# A nanobody against a Stenotrophomonas DUF306 protein

The starting design is a 124-residue nanobody that rests its three CDR loops and part of its framework against a DUF306 domain-containing protein from Stenotrophomonas.

Target: MVLTGCGYKTETGTGLLTEFEYLGCAGDWNETIYDPEVTVSGTPGAATFLVRNPAGCGYDQGSNGKARVDGNTLKLDYTLSSSGGDMAACICEYRARFLISGLPADVTKVRVNGDKARLKGDLIRTSEAPPR

Starting design: QVQLVESGGGMVQPGGSLRLSCAASGFTVSSAEMSWVRRAPGKGPEWVSTIFPNGGSTSYADSVKGRFTISRDNAKNTLYLQMNSLKPEDTALYYCTAIDWYREDGGRRASFYWGQGTQVTVSS

Structure prediction before any mutation:
């Protein structure tokens, strides 16, 4: 069992996506641009993609993390849901962590739940020679 | 100009059923994050159900799972909530809400819309 600090489950797998973890809402989304954002760190064998994803307030569960490559794009998807609770007219900053292994060298873009994501940091990919 | 107009509320006995409708204009229901939210007397808004854009998933509050079904009819630009096995605890003003996700000049934008609400009263 991987300790997550918040009691959320860690989903594990083999292949491109090796772990997925929903981290909950980090507060109201307070930017004028509602594109998802991905912060990348780690190594080509264990690259952490920390996702900030805007969606309506009230979801306390995230599950079914998936990653796939389509052309030059890494597609990260997961499902938001709720067990119930209070809802407000707001947009939350949901966070999730995708642990990626072996991202191909030709990937240059990331999408989150179908939306173009902003990158913070360089994509961490399998070895690639510097551009000529 | 955006409108969300709820209808279908009313009074029912416990165990009864109602179907709420939310007719939308000024944006496309199929591409929006559409939700039902309810407000019981003396309480804040409570999330009931969401249908996510473009063939996305549905999700429900635990208190309504198995009894309520969210759906939409894209041809009519209308959101629905089928409510079965109603309980006194379901008594509330039910609002249709939308987050209309759209792209404009350099990024994704969001507009948030609420309807006027339709009253559901479940009494024994």
């Amino acid at each position: 069992m991987v300790l997550t600090g918040c009691g959320y489950k860690t989903e594990t797998g083999t292949g491109l996506l090796t772990e997925f973890e929903y981290l909950g809402c980090a507060g109201d989304w307070n930017e004028t641009i509602y594109d998802p954002e991905v912060t990348v760190s780690g190594t080509p064998g264990a690259a952490t993609f920390l996702v900030r994803n805007p969606a309506g307030c009230g979801y306390d569960q995230g599950s079914n993390g998936k990653a796939r490559v389509d052309g030059n794009t890494l597609k990260l998807d997961y499902t938001l849901s709720s067990s119930g609770g209070d809802m407000a007219a707001c947009i939350c900053e949901y966070r999730a962590r995708f642990l990626i292994s072996g991202l191909p060298a030709d990937v240059t873009k990331v999408r989150v739940n179908g939306d173009k994501a902003r990158l913070k940091g360089d994509l961490i990919r399998t070895s690639e020679a510097p551009p000529r | 100009q955006v409108q969300l107009v709820e209808s279908g509320g009313g009074m029912v006995q416990p165990g009864g059923s109602l179907r709420l409708s939310c007719a939308a204009s000024g944006f496309t229901v199929s591409s929006a994050e559409m939700s039902w939210v309810r407000r019981a007397p003396g309480k804040g808004p409570e999330w009931v159900s969401t249908i996510f854009p473009n063939g996305g998933s549905t999700s429900y509050a635990d208190s309504v799972k198995g009894r309520f079904t969210i759906s939409r009819d894209n041809a009519k630009n209308t959101l629905y909530l089928q409510m079965n096995s109603l309980k006194p605890e379901d008594t509330a003003l039910y609002y249709c809400t939308a987050i209309d996700w759209y792209r404009e000049d350099g990024g994704r934008r969001a507009s948030f819309y609420w309807g006027q609400g339709t009253q559901v009263t479940v009494s024994s």

Numbering is sequential along each chain and follows no antibody scheme. Every structure and outcome here is computed, and none is confirmed by experiment.

The binder's E33, W47, T50 and F52 surround target Y59, with E33 and T50 hydrogen-bonding to it. CDR3 covers target Y34, A89 and I91 and forms salt bridges to target D35 and D115, while the framework lies along target M87. Each trial alters the current lead, the best design so far, and is compared with it.

## CDR3 and the flank of CDR2

Problem 1. How would binding to the target shift if the binder took on W101F in CDR3?

Solution. It is predicted to strengthen. The tryptophan touches target Y34, P54, A55 and I91, while the smaller phenylalanine keeps steady contact only with Y34. Elsewhere, binder E33, W47 and F52 gain contacts with target A55, S81 and L80 respectively, though the framework loses some with target M87. The smaller ring may let the binder settle better. W101F is carried forward.

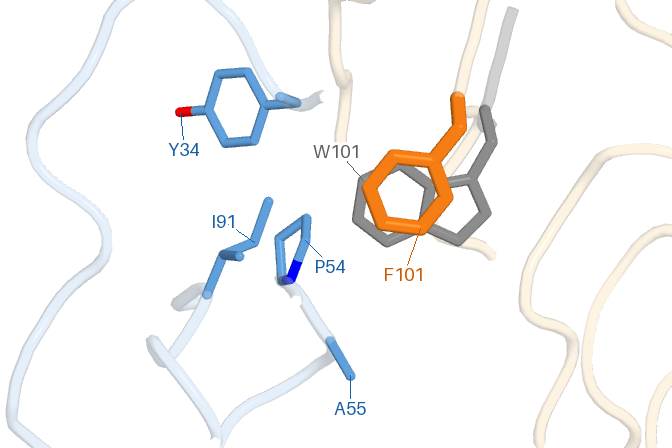
W101F beside target Y34, P54, A55 and I91, with the old side chain gray, the new one orange and target residues blue. In every panel, a dashed line is a polar contact in that particular model; the text goes by what most predictions agree on, which may be fewer bonds.

Problem 2. What does D105S in CDR3 do to the strength of the complex?

Solution. Nothing notable, in the prediction. Neither side chain makes lasting contact with the target here, so the charge appears dispensable. The current lead keeps D105.

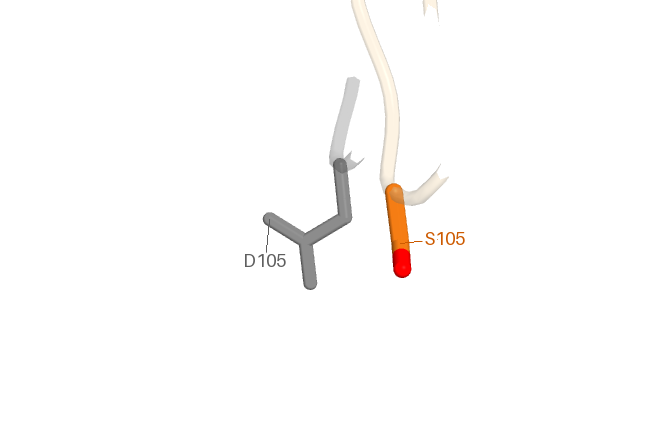
D105S, with no target residue close enough to draw.

Problem 3. Is binding worse or better with T58Y in CDR2?

Solution. Neither; predicted binding is about the same. Threonine only grazes target T79, and the much larger tyrosine does no more. The substitution is dropped.

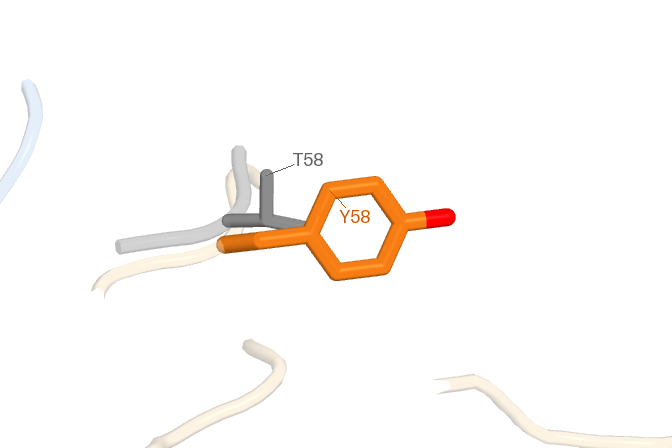
T58Y, with no target residue near enough to show.

Problem 4. Would you expect R109L in CDR3 to loosen the binder's hold?

Solution. No, the modelled hold is essentially unchanged. Arginine hydrogen-bonds to the backbone of target T32, whereas leucine merely brushes target T32 and Y34. That bond seems to contribute little, perhaps because water can replace it. R109 stays.

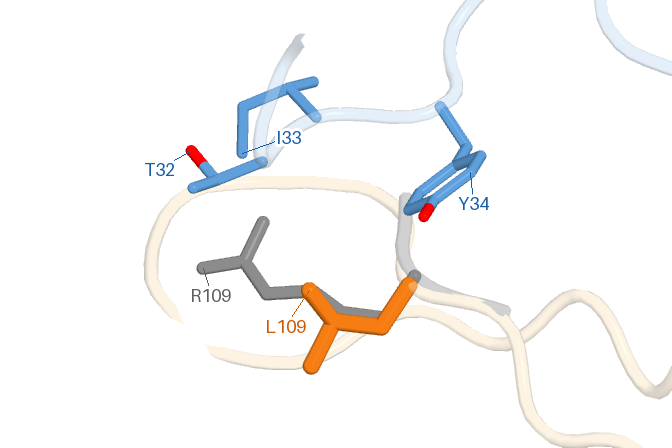
R109L beside target T32, I33 and Y34.

## Around target D115 and Y34

Problem 5. Is N54D in CDR2 neutral as far as binding goes?

Solution. No, it is predicted to be detrimental. Asparagine hydrogen-bonds to target D115, but aspartate holds no steady contact, and the bond from binder S57 to target T79 also disappears. The likely cause is that a hydrogen-bond donor gives way to a negative charge facing another carboxylate. The current lead stands.

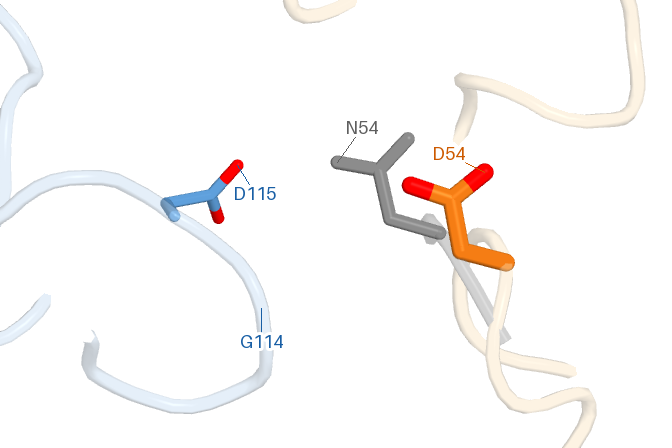
N54D beside target G114 and D115.

Problem 6. How would binding shift with A110P in CDR3?

Solution. It is expected to strengthen. Alanine rests against target Y34, and proline reaches target I91 as well. Binder F101 also gains contact with that isoleucine. Binder R103 gains a hydrogen bond to the backbone of target Y34 and a salt bridge to target D115, while binder R108 loses its bonds to that backbone. Proline may help by adding nonpolar surface and restraining the loop. A110P is carried forward.

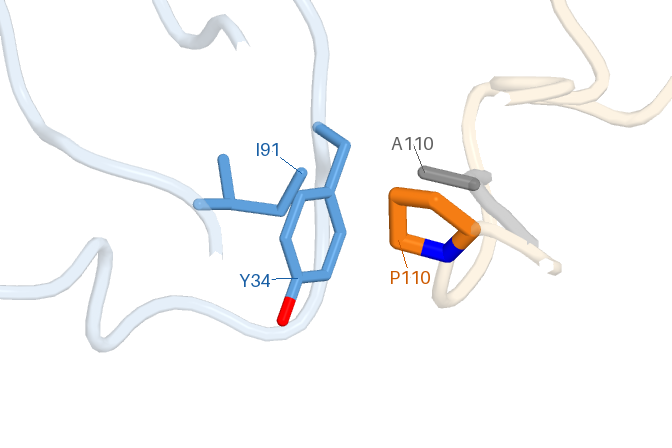
A110P beside target Y34 and I91.

Problem 7. What do N54S in CDR2 and Y102P in CDR3 together do to the strength of the complex?

Solution. They strengthen it, by the prediction. Serine preserves the hydrogen bond to target D115 and fits against target G114 and D115. Proline meets target Y34, where the tyrosine had no stable partner. These gains apparently outweigh losses elsewhere, including binder R103's bonds to target Y34 and D35. Neither substitution can take the credit alone, and both enter the current lead.

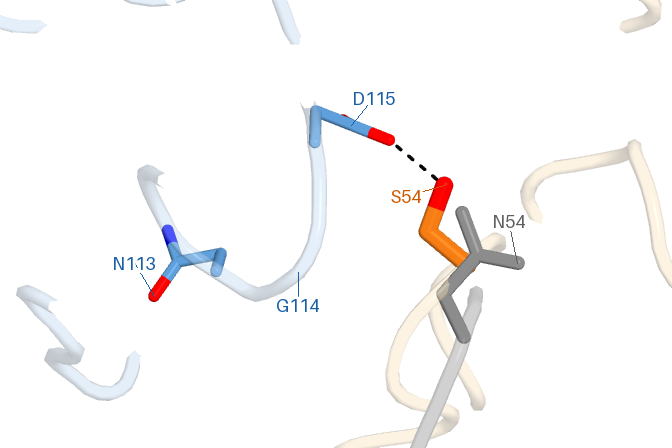
N54S beside target N113, G114 and D115.

## Around target Y59, I91 and Y34

Problem 8. Is binding worse or better with E33T in CDR1 plus G55S in CDR2?

Solution. Predicted binding is far worse, and the binder sits differently. Binder E33 touches target A55 and Y59 and hydrogen-bonds to Y59 and the backbone of target G56. The shorter threonine keeps none of this. Binder G55 skims target N113 and G114, while serine finds no steady contact. Losing the glutamate is a plausible cause, but replacing a flexible glycine may also matter. Both are discarded.

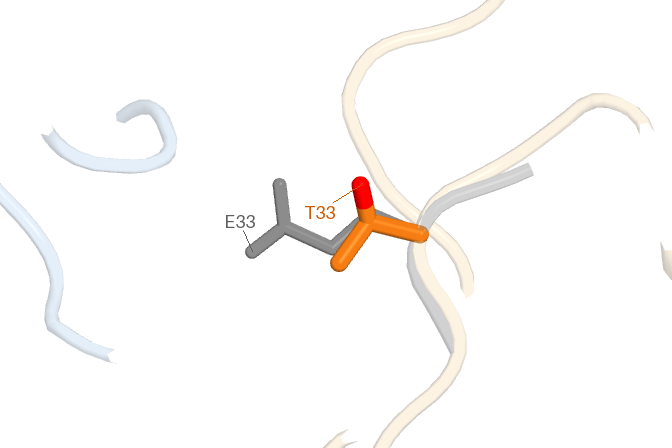
E33T, with the old binder laid onto the new pose and no target residue close enough to draw.

Problem 9. Would you expect the reversal P110A to loosen the binder's hold?

Solution. No, the computed hold is about the same. Alanine gives up target I91 but still touches target Y34 and hydrogen-bonds to it through the binder's backbone. Proline helped in trial 6, so its value seems to depend on context; perhaps binder P102 now steadies the loop. The current lead keeps P110.

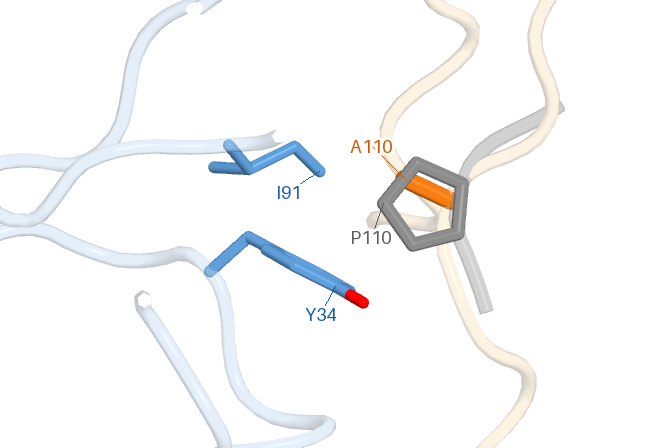
P110A beside target Y34 and I91.

Problem 10. Is pairing F52L in CDR2 with F112I in CDR3 a neutral change?

Solution. No, it is predicted to be highly detrimental. Binder F52 lies against target Y59 and L80, but leucine touches target N113 instead. Binder F112 spans target A89, C90 and I91, and isoleucine loses C90. Both replacements are hydrophobic, which suggests that ring shape or size matters at one or both sites. Neither is kept.

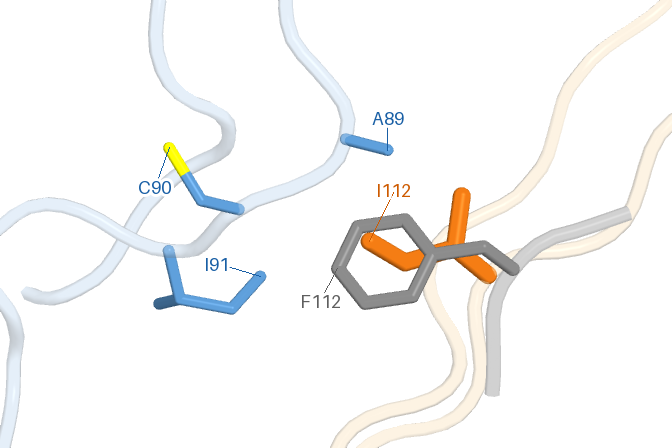
F112I beside target A89, C90 and I91.

Problem 11. How would binding shift if the binder took on E33F?

Solution. It is predicted to weaken greatly. No reliable pose emerges, so the new contacts are unknown. Phenylalanine cannot reproduce the glutamate's hydrogen bonds to target G56 and Y59, and its bulk may crowd the site. This lone substitution points to the importance of binder E33, which stays.

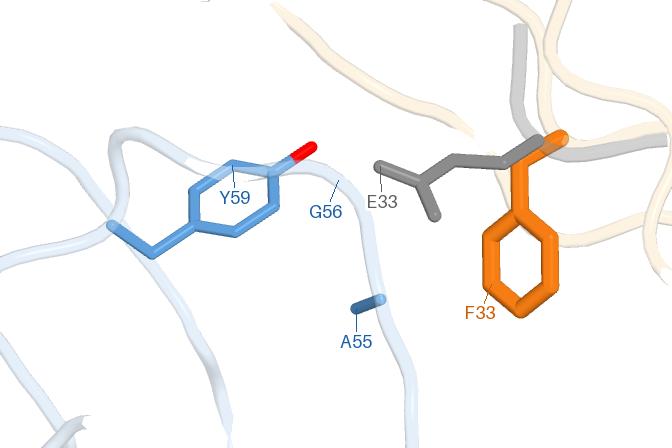
E33F laid onto the earlier design's pose, beside target A55, G56 and Y59.

Problem 12. What does E33L, combined with I99N in CDR3, do to the strength of the complex?

Solution. It sharply weakens the modelled complex, and the binder cannot be placed with confidence. Leucine lacks the glutamate's hydrogen-bonding oxygens, and asparagine puts a polar amide where binder I99 met the nonpolar target I91. Either could be responsible, and both are rejected.

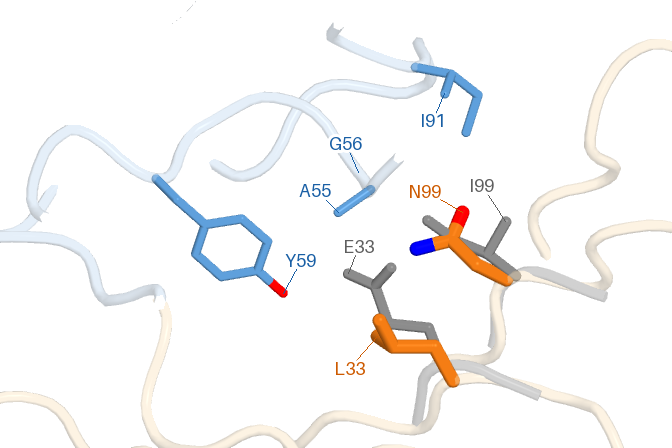
E33L and I99N laid onto the earlier design's pose, beside target A55, G56, Y59 and I91.

Problem 13. Is binding worse or better with F52E and F112L?

Solution. It is computed to be far worse, with no trustworthy pose. Glutamate would bring a charge against target Y59 and L80, and leucine may cover target A89, C90 and I91 less well than a ring. Their effects cannot be separated, and both phenylalanines remain.

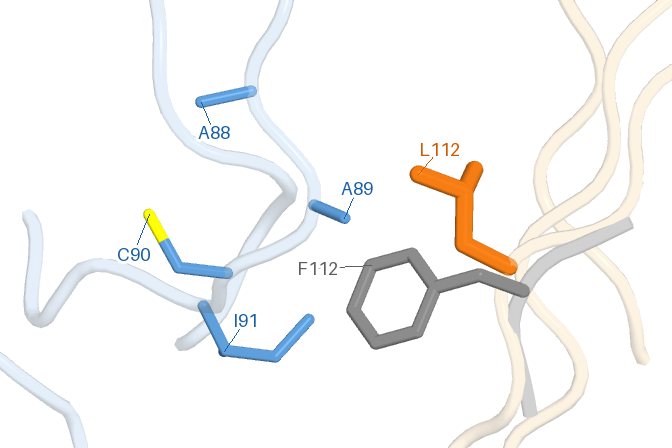
F112L laid onto the earlier design's pose, beside target A88, A89, C90 and I91.

Problem 14. Would you expect P102V in CDR3 to loosen the binder's hold?

Solution. Yes, the predicted hold loosens. Valine loses proline's contact with target Y34, and binder S54 no longer rests on target G114. The two side chains are similar in size, so proline's constrained backbone may be what counts. P102 stays.

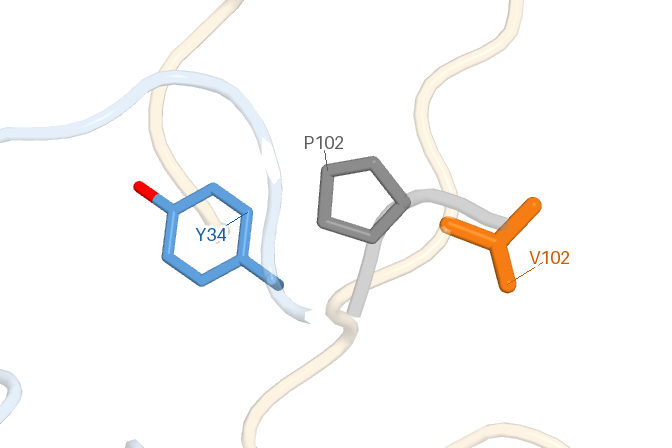
P102V beside target Y34.

Problem 15. Is F52H neutral as far as binding goes?

Solution. No, it is expected to be very harmful, and no dependable pose is found. Histidine is aromatic but smaller and more polar than phenylalanine, and probably suits target Y59 and L80 poorly. The leucine and glutamate trials are consistent with a need for a large nonpolar ring. Binder F52 is retained.

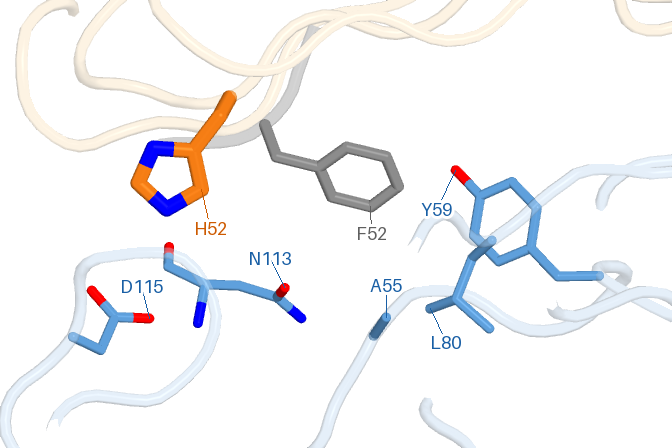
F52H laid onto the earlier design's pose, beside target A55, Y59, L80, N113 and D115.

## The whole interface

The best design comes from trial 7 and carries N54S, W101F, Y102P and A110P. It is predicted to bind far better than the start, with a confidently modelled interface.

Best design: QVQLVESGGGMVQPGGSLRLSCAASGFTVSSAEMSWVRRAPGKGPEWVSTIFPSGGSTSYADSVKGRFTISRDNAKNTLYLQMNSLKPEDTALYYCTAIDFPREDGGRRPSFYWGQGTQVTVSS

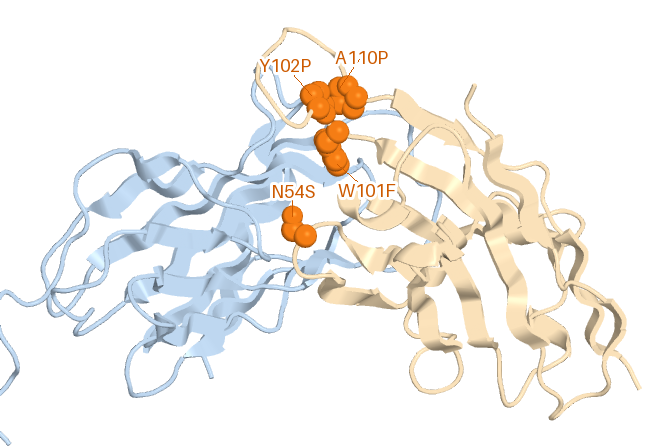
The whole final complex, with the target pale blue, the binder pale orange and side chains that differ from the start as orange spheres.

The predictions favor a binder that encloses target Y59, with hydrogen bonds from E33 and a nonpolar ring at F52, supported by the untested W47 and T50. Facing target D115, they favor a small neutral hydrogen-bond donor at binder position 54.

Over target Y34 and A89 to I91, they favor a nonpolar CDR3 surface: phenylalanine over tryptophan at 101, proline at 102, and proline or, once the other substitutions are present, alanine at 110. Binder I99 and F112 complete this surface, though neither is tested alone. The substitutions tried at binder positions 58, 105 and 109 matter little.

The predictions argue against hydrophobic replacements for binder E33, smaller or more polar residues in place of binder F52, and a negative charge at binder position 54.